# Point mutations in a nanobody directed at an AhpC/TSA domain protein

The target is an alkyl hydroperoxide reductase subunit C/thiol-specific antioxidant (AhpC/TSA) domain-containing protein from Gammaproteobacteria. Its binding site spans helix, strand and loop segments, where acidic side chains lie among neutral polar and hydrophobic ones.

Target sequence: MIRLFVIATVLWLAAFSCHGQEKVEYKTYVEVGQTLPMTVFGDIQGLQIVLTDSSNNKLLVLFATWCHDSQRAMKAIMASHLATQTNIDIIGIGREESVESLKNFAAEYQLNFPLVADTDRSIYAQFANAGVPRLILIDGNNTIVKTIIAENEQPLAQVQWH

Starting binder, a 118-residue nanobody: QVQLVESGGGLVQAGGSLRLSCVVSGSVSNVKIMGWYRQAPGKQRELVAAITIGGITNYVDSVKGRFTISKDNAKKTVYLQMNSLKPEDTADYFCNLKPIYNRLPDVWGQGTQVTVSS

Predicted structure:
């Protein structure tokens, strides 16, 4: 007694977004009022960034160079008052990026803030499961005051430290 | 090491114009922003204008529409065009370079005096 089931498998071309995978439910692993899980970073120039050395407000940008939403957010930052403000510290975290890819990206987008190569995703994974760009707003006491999933045409609309 | 040398200051009548120049020498990398500050006698130093590597500018309200910051990358020079000068613009003007990294100190020029007579 042989039952032959022909299963017609419909192959779906999954549309990959800036999170580089099939769409998943976004999770954020940090909350408003939490202190940063990490305050010391090594940048792509081999210099150390210590967030606790500064009482400025901070903007942490979690991104990927190939992501159109990340590219849009970086263009928006560099066209905004954030680019000229000296009382806001901006740091970019390149999720699964190399030092070389980030150097090329910084030159192309004329970025004026430090970049960190999160080559093994270990930094990004402390903040979220998927999705770039992510904007993390941090006050002068290194307390998280807002998290933003910045996948829209107005990525800076909610960037305010109050 | 980076050095900043200002020039173009002087005495000018109210309503007149001056152009300040800031020549950058040495190895220039990892610049967050460059700018012009001023300090009048007995006053605190204040930002006047700033410019990013990509040419985005910012101005203090009192100089908007009268002053223009610009740069010439080939000459490694930052300019401040000052038009419609007022006696209140009288100050020492300083070029500044702010590094990307907060741990590194700003670079300052020695300043150039601007005096606006009524």
């Amino acid at each position: 007694m042989i039952r032959l089931f022909v299963i017609a498998t419909v192959l779906w071309l999954a549309a990959f977004s800036c999170h580089g995978q099939e769409k998943v439910e976004y999770k954020t692993y940090v909350e408003v009022g939490q202190t940063l899980p990490m305050t010391v970073f090594g940048d792509i120039q081999g210099l150390q960034i210590v967030l606790t050395d500064s009482s400025n407000n901070k903007l942490l940008v979690l991104f990927a160079t190939w992501c159109h939403d990340s590219q849009r957010a970086m263009k928006a930052i560099m066209a905004s008052h954030l680019a000229t403000q000296t009382n806001i510290d901006i740091i970019g975290i390149g999720r699964e990026e190399s030092v070389e890819s980030l150097k090329n990206f910084a030159a192309e987008y004329q970025l004026n803030f430090p970049l960190v190569a999160d080559t093994d995703r270990s930094i990004y994974a402390q903040f979220a499961n998927a999705g770039v760009p992510r904007l993390i707003l941090i006050d002068g006491n290194n307390t998280i005051v807002k998290t933003i999933i910045a996948e829209n045409e107005q990525p800076l609309a909610q960037v305010q430290w109050h | 090491q980076v050095q900043l040398v200002e020039s173009g200051g002087g005495l000018v009548q109210a309503g007149g114009s001056l152009r300040l120049s800031c020549v950058v020498s040495g190895s220039v990398s990892n610049v967050k922003i460059m700018g012009w500050y001023r300090q009048a006698p007995g006053k605190q130093r204040e930002l006047v204008a700033a410019i990013t590597i990509g040419g985005i500018t910012n101005y203090v309200d009192s100089v908007k529409g009268r002053f223009t910051i610009s740069k010439d990358n080939a000459k490694k020079t930052v300019y401040l065009q000052m038009n419609s000068l007022k006696p209140e613009d009288t100050a020492d003007y300083f070029c500044n370079l702010k590094p990307i990294y907060n741990r590194l100190p700003d670079v300052w020029g020695q300043g150039t005096q601007v005096t606006v007579s009524s």

Residues are numbered sequentially along each chain, without an antibody numbering scheme. All structures and effects on binding are computed, and none has been tested experimentally.

In the starting model, the binder's CDR1 and CDR2 loops meet target Ala79, Ala83, Thr84 and Asn112. CDR3 reaches target Thr86, Asp89, the Asn112–Pro114 loop and several residues from Asp43 to Gln48. Each variant is compared with the parent sequence, meaning the best design at that point.

## p.Asn102Ser

Compared with the parent sequence, p.Asn102Ser produces roughly equivalent predicted binding. Asn102 in CDR3 hydrogen-bonds to target Asp89, whereas serine finds no stable partner. The bond between binder Tyr101 and target Asp43 also disappears, suggesting that neither bond is essential. The mutation is not retained.

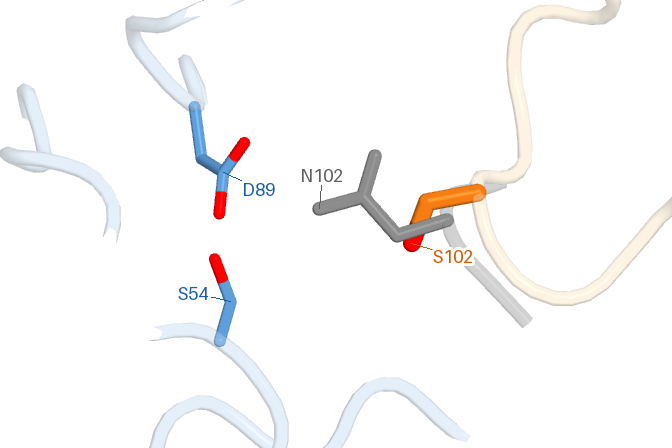
The p.Asn102Ser site, with the old side chain in gray, the new one in orange, and target Ser54 and Asp89 in blue. These views use one predicted model apiece and draw its polar contacts as dashes; the description keeps to bonds found in a majority of the models.

## p.Asn102Glu

With p.Asn102Glu, predicted affinity for the target worsens sharply. Glutamate replaces the hydrogen bond to target Asp89 with a negative charge close to that carboxylate. Since serine is tolerated here, repulsion is a likelier cause than the missing bond. The binder keeps Asn102.

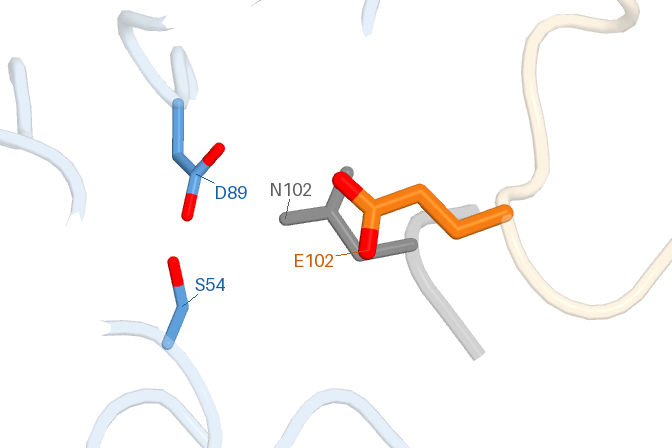
Binder p.Asn102Glu with target Ser54 and Asp89.

## p.Ile33Val

The binder bearing p.Ile33Val is predicted to engage the target about as tightly as the parent sequence does. Ile33 in CDR1 rests against target Thr84, while the shorter valine only grazes Thr84 and Thr86. The reduced contact appears to cost little, and the parent sequence stands.

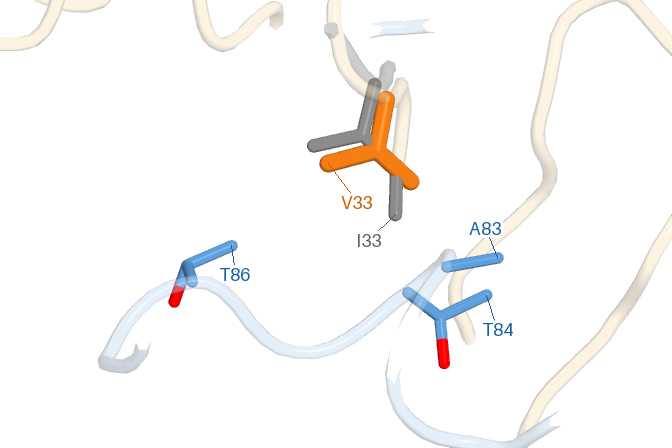
Binder p.Ile33Val with target Ala83, Thr84 and Thr86.

## p.Lys98Glu

Should p.Lys98Glu be made, recognition of the target is expected to deteriorate greatly. Lys98 in CDR3 lies against target Thr86, but the variant cannot be placed reliably on the target. Charge reversal may be poorly suited to a site bearing several aspartates, and the loss of lysine's long side chain may also matter. Lys98 is kept.

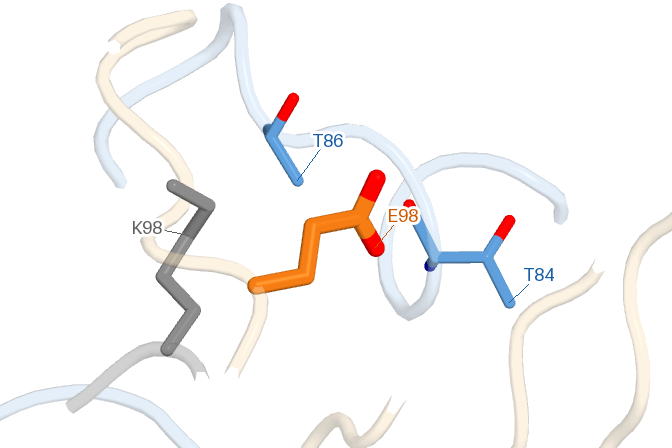
Binder p.Lys98Glu, overlaid on the parent pose, with target Thr84 and Thr86.

## p.Tyr101Glu

When introduced into this binder, p.Tyr101Glu severely impairs modeled binding. Tyr101 in CDR3 hydrogen-bonds to target Asp43 and nestles against Asp43, Gln45, Leu47 and Pro114. The variant's binding geometry is uncertain, so its contacts cannot be assigned. A carboxylate is plausibly a poor substitute for an aromatic ring among acidic and nonpolar neighbors. The mutation is discarded.

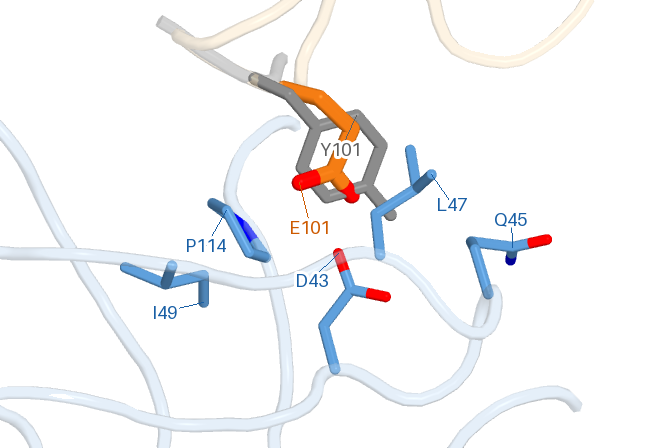
Binder p.Tyr101Glu with target Asp43, Gln45, Leu47, Ile49 and Pro114.

## p.Ile33Leu

The mutation p.Ile33Leu is predicted to be favorable for binding. Leucine sits against target Thr84 just as isoleucine does, so the contacts alone do not explain the gain. Moving the branch point away from the backbone may allow a more comfortable fit. This variant becomes the parent sequence.

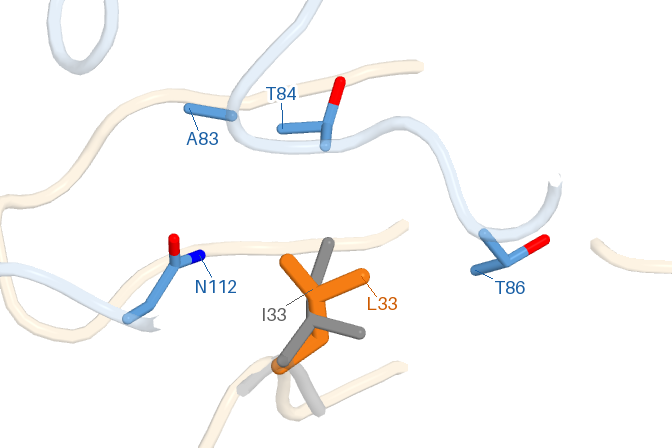
Binder p.Ile33Leu with target Ala83, Thr84, Thr86 and Asn112.

## p.Lys98Ala

Relative to the parent sequence, p.Lys98Ala produces much looser predicted binding. Alanine removes most of the side chain that meets target Thr86, and no dependable arrangement of the complex emerges. Because neutral and acidic replacements both fare badly, lysine's reach or positive charge probably contributes in itself. The binder retains Lys98.

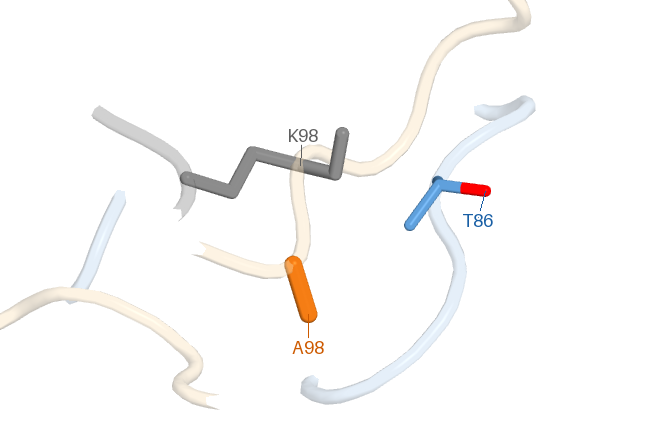
Binder p.Lys98Ala, overlaid on the parent pose, with target Thr86.

## p.Thr52Leu

With p.Thr52Leu, computed affinity falls steeply. Thr52 in CDR2 contacts target Ala83, whereas leucine leans on Thr84. Binder Asn58 gains a hydrogen bond to target Thr84, but binder Ile56 loses contact with target Ala79. The larger side chain may disturb how CDR2 sits on this helical surface. The mutation is not carried forward.

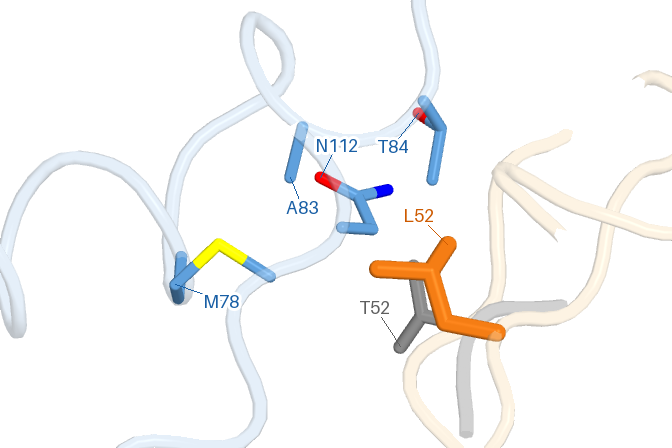
Binder p.Thr52Leu with target Met78, Ala83, Thr84 and Asn112.

## p.Leu33Pro

The binder bearing p.Leu33Pro is predicted to engage the target far less tightly than the parent sequence does. Leucine contacts target Thr84, while the proline variant has no well-defined placement. Proline restricts the backbone and lacks an amide hydrogen, so it may distort CDR1 in a way that valine, isoleucine and leucine do not. The binder keeps Leu33.

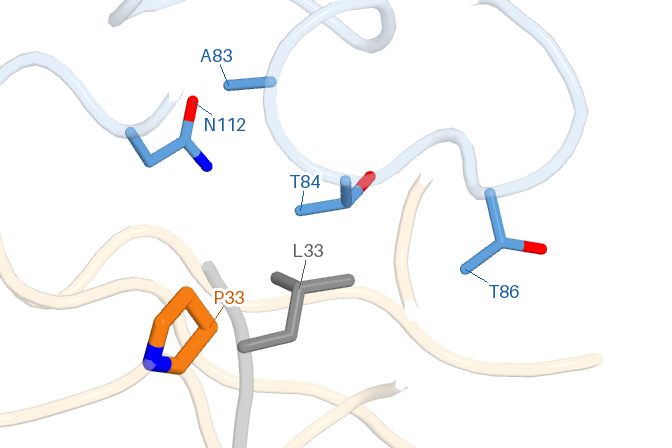
Binder p.Leu33Pro, overlaid on the parent pose, with target Ala83, Thr84, Thr86 and Asn112.

## p.Ile100Met

Should p.Ile100Met be made, recognition of the target is expected to improve. Both side chains at this CDR3 position lie against target Asn112, Phe113 and Pro114. Elsewhere, binder Arg103 gains contact with target Val50 and Asp53, forming a salt bridge with the latter. Binder Lys32 and Tyr101 lose their packing against target Asn112 and Gln45, respectively. Flexible, unbranched methionine may let CDR3 settle more favorably. The mutation joins p.Ile33Leu in the parent sequence.

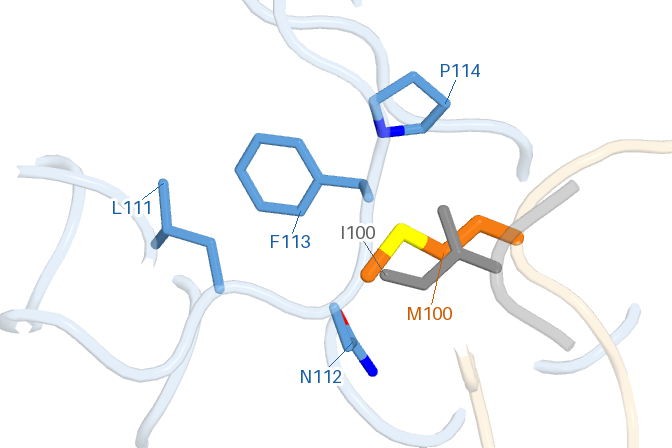
Binder p.Ile100Met with target Leu111, Asn112, Phe113 and Pro114.

## p.Arg103Lys

When introduced into this binder, p.Arg103Lys has no appreciable effect on predicted binding. Arginine hydrogen-bonds to target Gln48, touches Val50 and pairs with Asp53, whereas lysine only brushes Gln48. Binder Tyr101 gains contact with target Ile49. Either this compensates, or arginine's specific interactions add little. The parent sequence keeps Arg103.

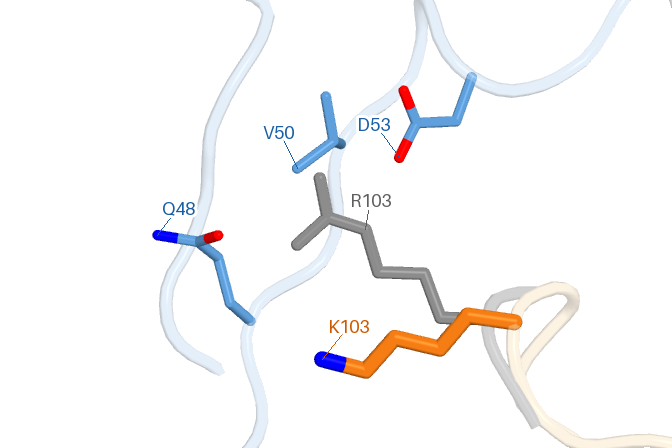
Binder p.Arg103Lys with target Gln48, Val50 and Asp53.

## p.Ile56Thr

With p.Ile56Thr, modeled affinity improves. Ile56 in CDR2 makes a nonpolar contact with target Ala79, while threonine hydrogen-bonds to the backbone of target Met78. Binder Asn30 also gains contact with target Gln45, and binder Arg103 loses its packing against target Asp53 but keeps the salt bridge. A small hydroxyl-bearing side chain probably suits the accessible backbone here. The mutation enters the parent sequence.

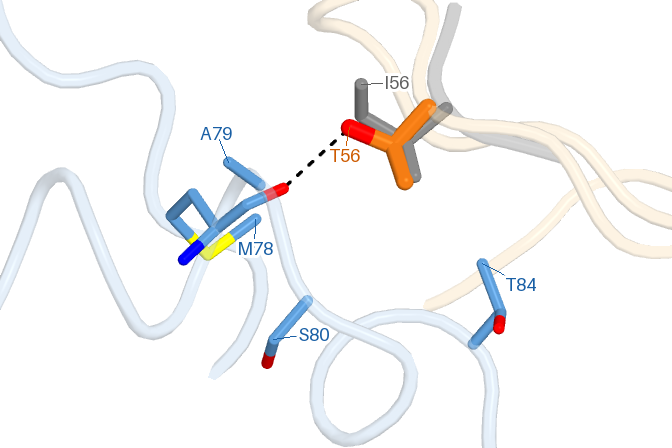
Binder p.Ile56Thr with target Met78, Ala79, Ser80 and Thr84.

## p.Gly54Leu

The mutation p.Gly54Leu is predicted to be strongly unfavorable for binding. Gly54 in CDR2 scarcely reaches target Gln110, whereas leucine presses against Met78 and Gln110. Binder Lys32 gains a hydrogen bond to the target Ile88 backbone, binder Thr52 and Thr56 meet target Thr84, and binder Asn30 leaves target Gln45. The added contacts do not account for the decline, which may reflect a need for glycine's backbone freedom or small size. Glycine is retained.

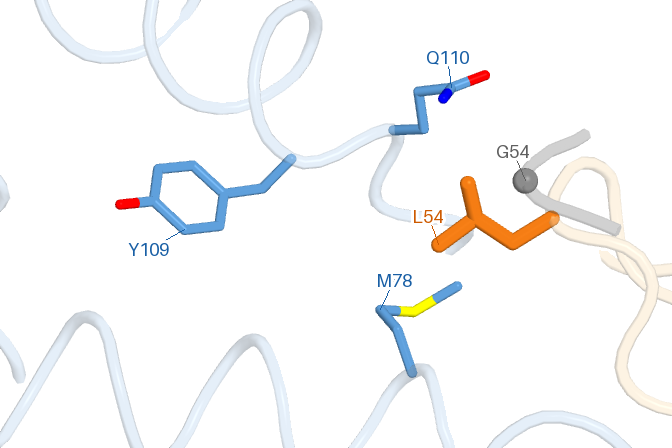
Binder p.Gly54Leu with target Met78, Tyr109 and Gln110.

## p.Val31Ile

The binder bearing p.Val31Ile is expected to engage the target about as tightly as the parent sequence does. Either side chain makes only glancing contact with target Asn112, consistent with a peripheral CDR1 position. Binder Arg103 loses contact with target Val50 at no evident cost. The mutation is not adopted.

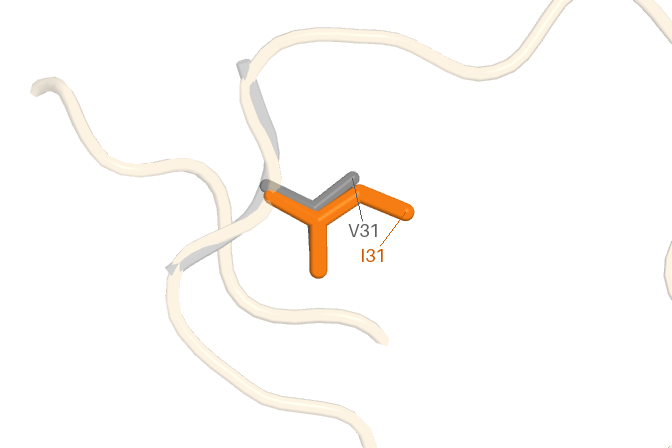
Binder p.Val31Ile, with no target residue near enough to be drawn.

## p.Tyr101Gln

Should p.Tyr101Gln be made, recognition of the target is predicted to deteriorate severely. Tyrosine hydrogen-bonds to target Asp43 and fits against Asp43, Leu47, Ile49 and Pro114, while glutamine merely skims Pro114. The binder shifts, and its Arg103 loses both the contact with target Val50 and the salt bridge to Asp53. Together with the glutamate result, this suggests that the aromatic ring helps anchor CDR3. The binder keeps Tyr101.

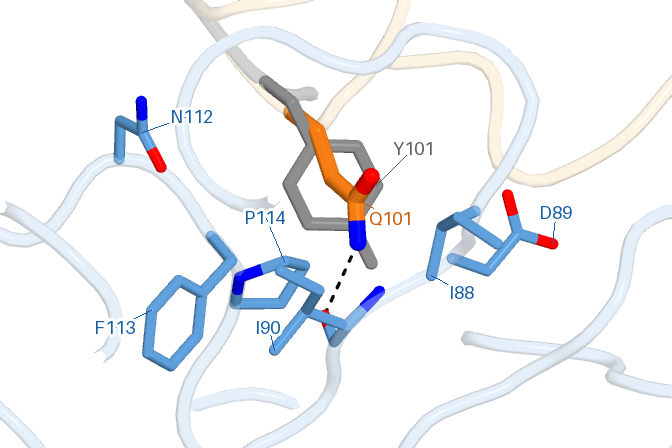
Binder p.Tyr101Gln, with the parent overlaid on the variant's pose, alongside target Ile88, Asp89, Ile90, Asn112, Phe113 and Pro114.

## The resulting design

The best design carries p.Ile33Leu/p.Ile56Thr/p.Ile100Met, and its predicted binding is far better than that of the starting nanobody. Its interface is modeled with confidence.

Final sequence: QVQLVESGGGLVQAGGSLRLSCVVSGSVSNVKLMGWYRQAPGKQRELVAAITIGGTTNYVDSVKGRFTISKDNAKKTVYLQMNSLKPEDTADYFCNLKPMYNRLPDVWGQGTQVTVSS

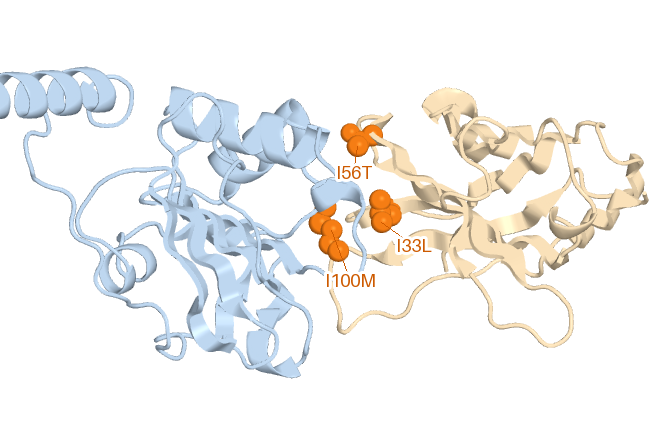
The final complex, with the target in pale blue, the binder in pale orange, and side chains that differ from the start as orange spheres.

## What this target favors in a binder

The predictions favor an interface carried largely by CDR3. Binder Tyr101 supplies an aromatic ring against target Asp43, Leu47, Ile49 and Pro114. Binder Met100 lays a flexible hydrophobic chain on the target's Asn112–Pro114 loop, and binder Lys98 provides a long, basic side chain beside target Thr86. In the other loops, the models prefer leucine at binder position 33, against target Thr84, and threonine at position 56, bonded to the target Met78 backbone.

Binder positions 31, 102 and 103 tolerate isoleucine, serine and lysine, respectively, without predicted gain. The predictions disfavor glutamate at binder positions 98, 101 and 102, alanine at 98, loss of the ring at 101, proline at 33, and the bulk of leucine at 52 or 54, even where that bulk adds contacts.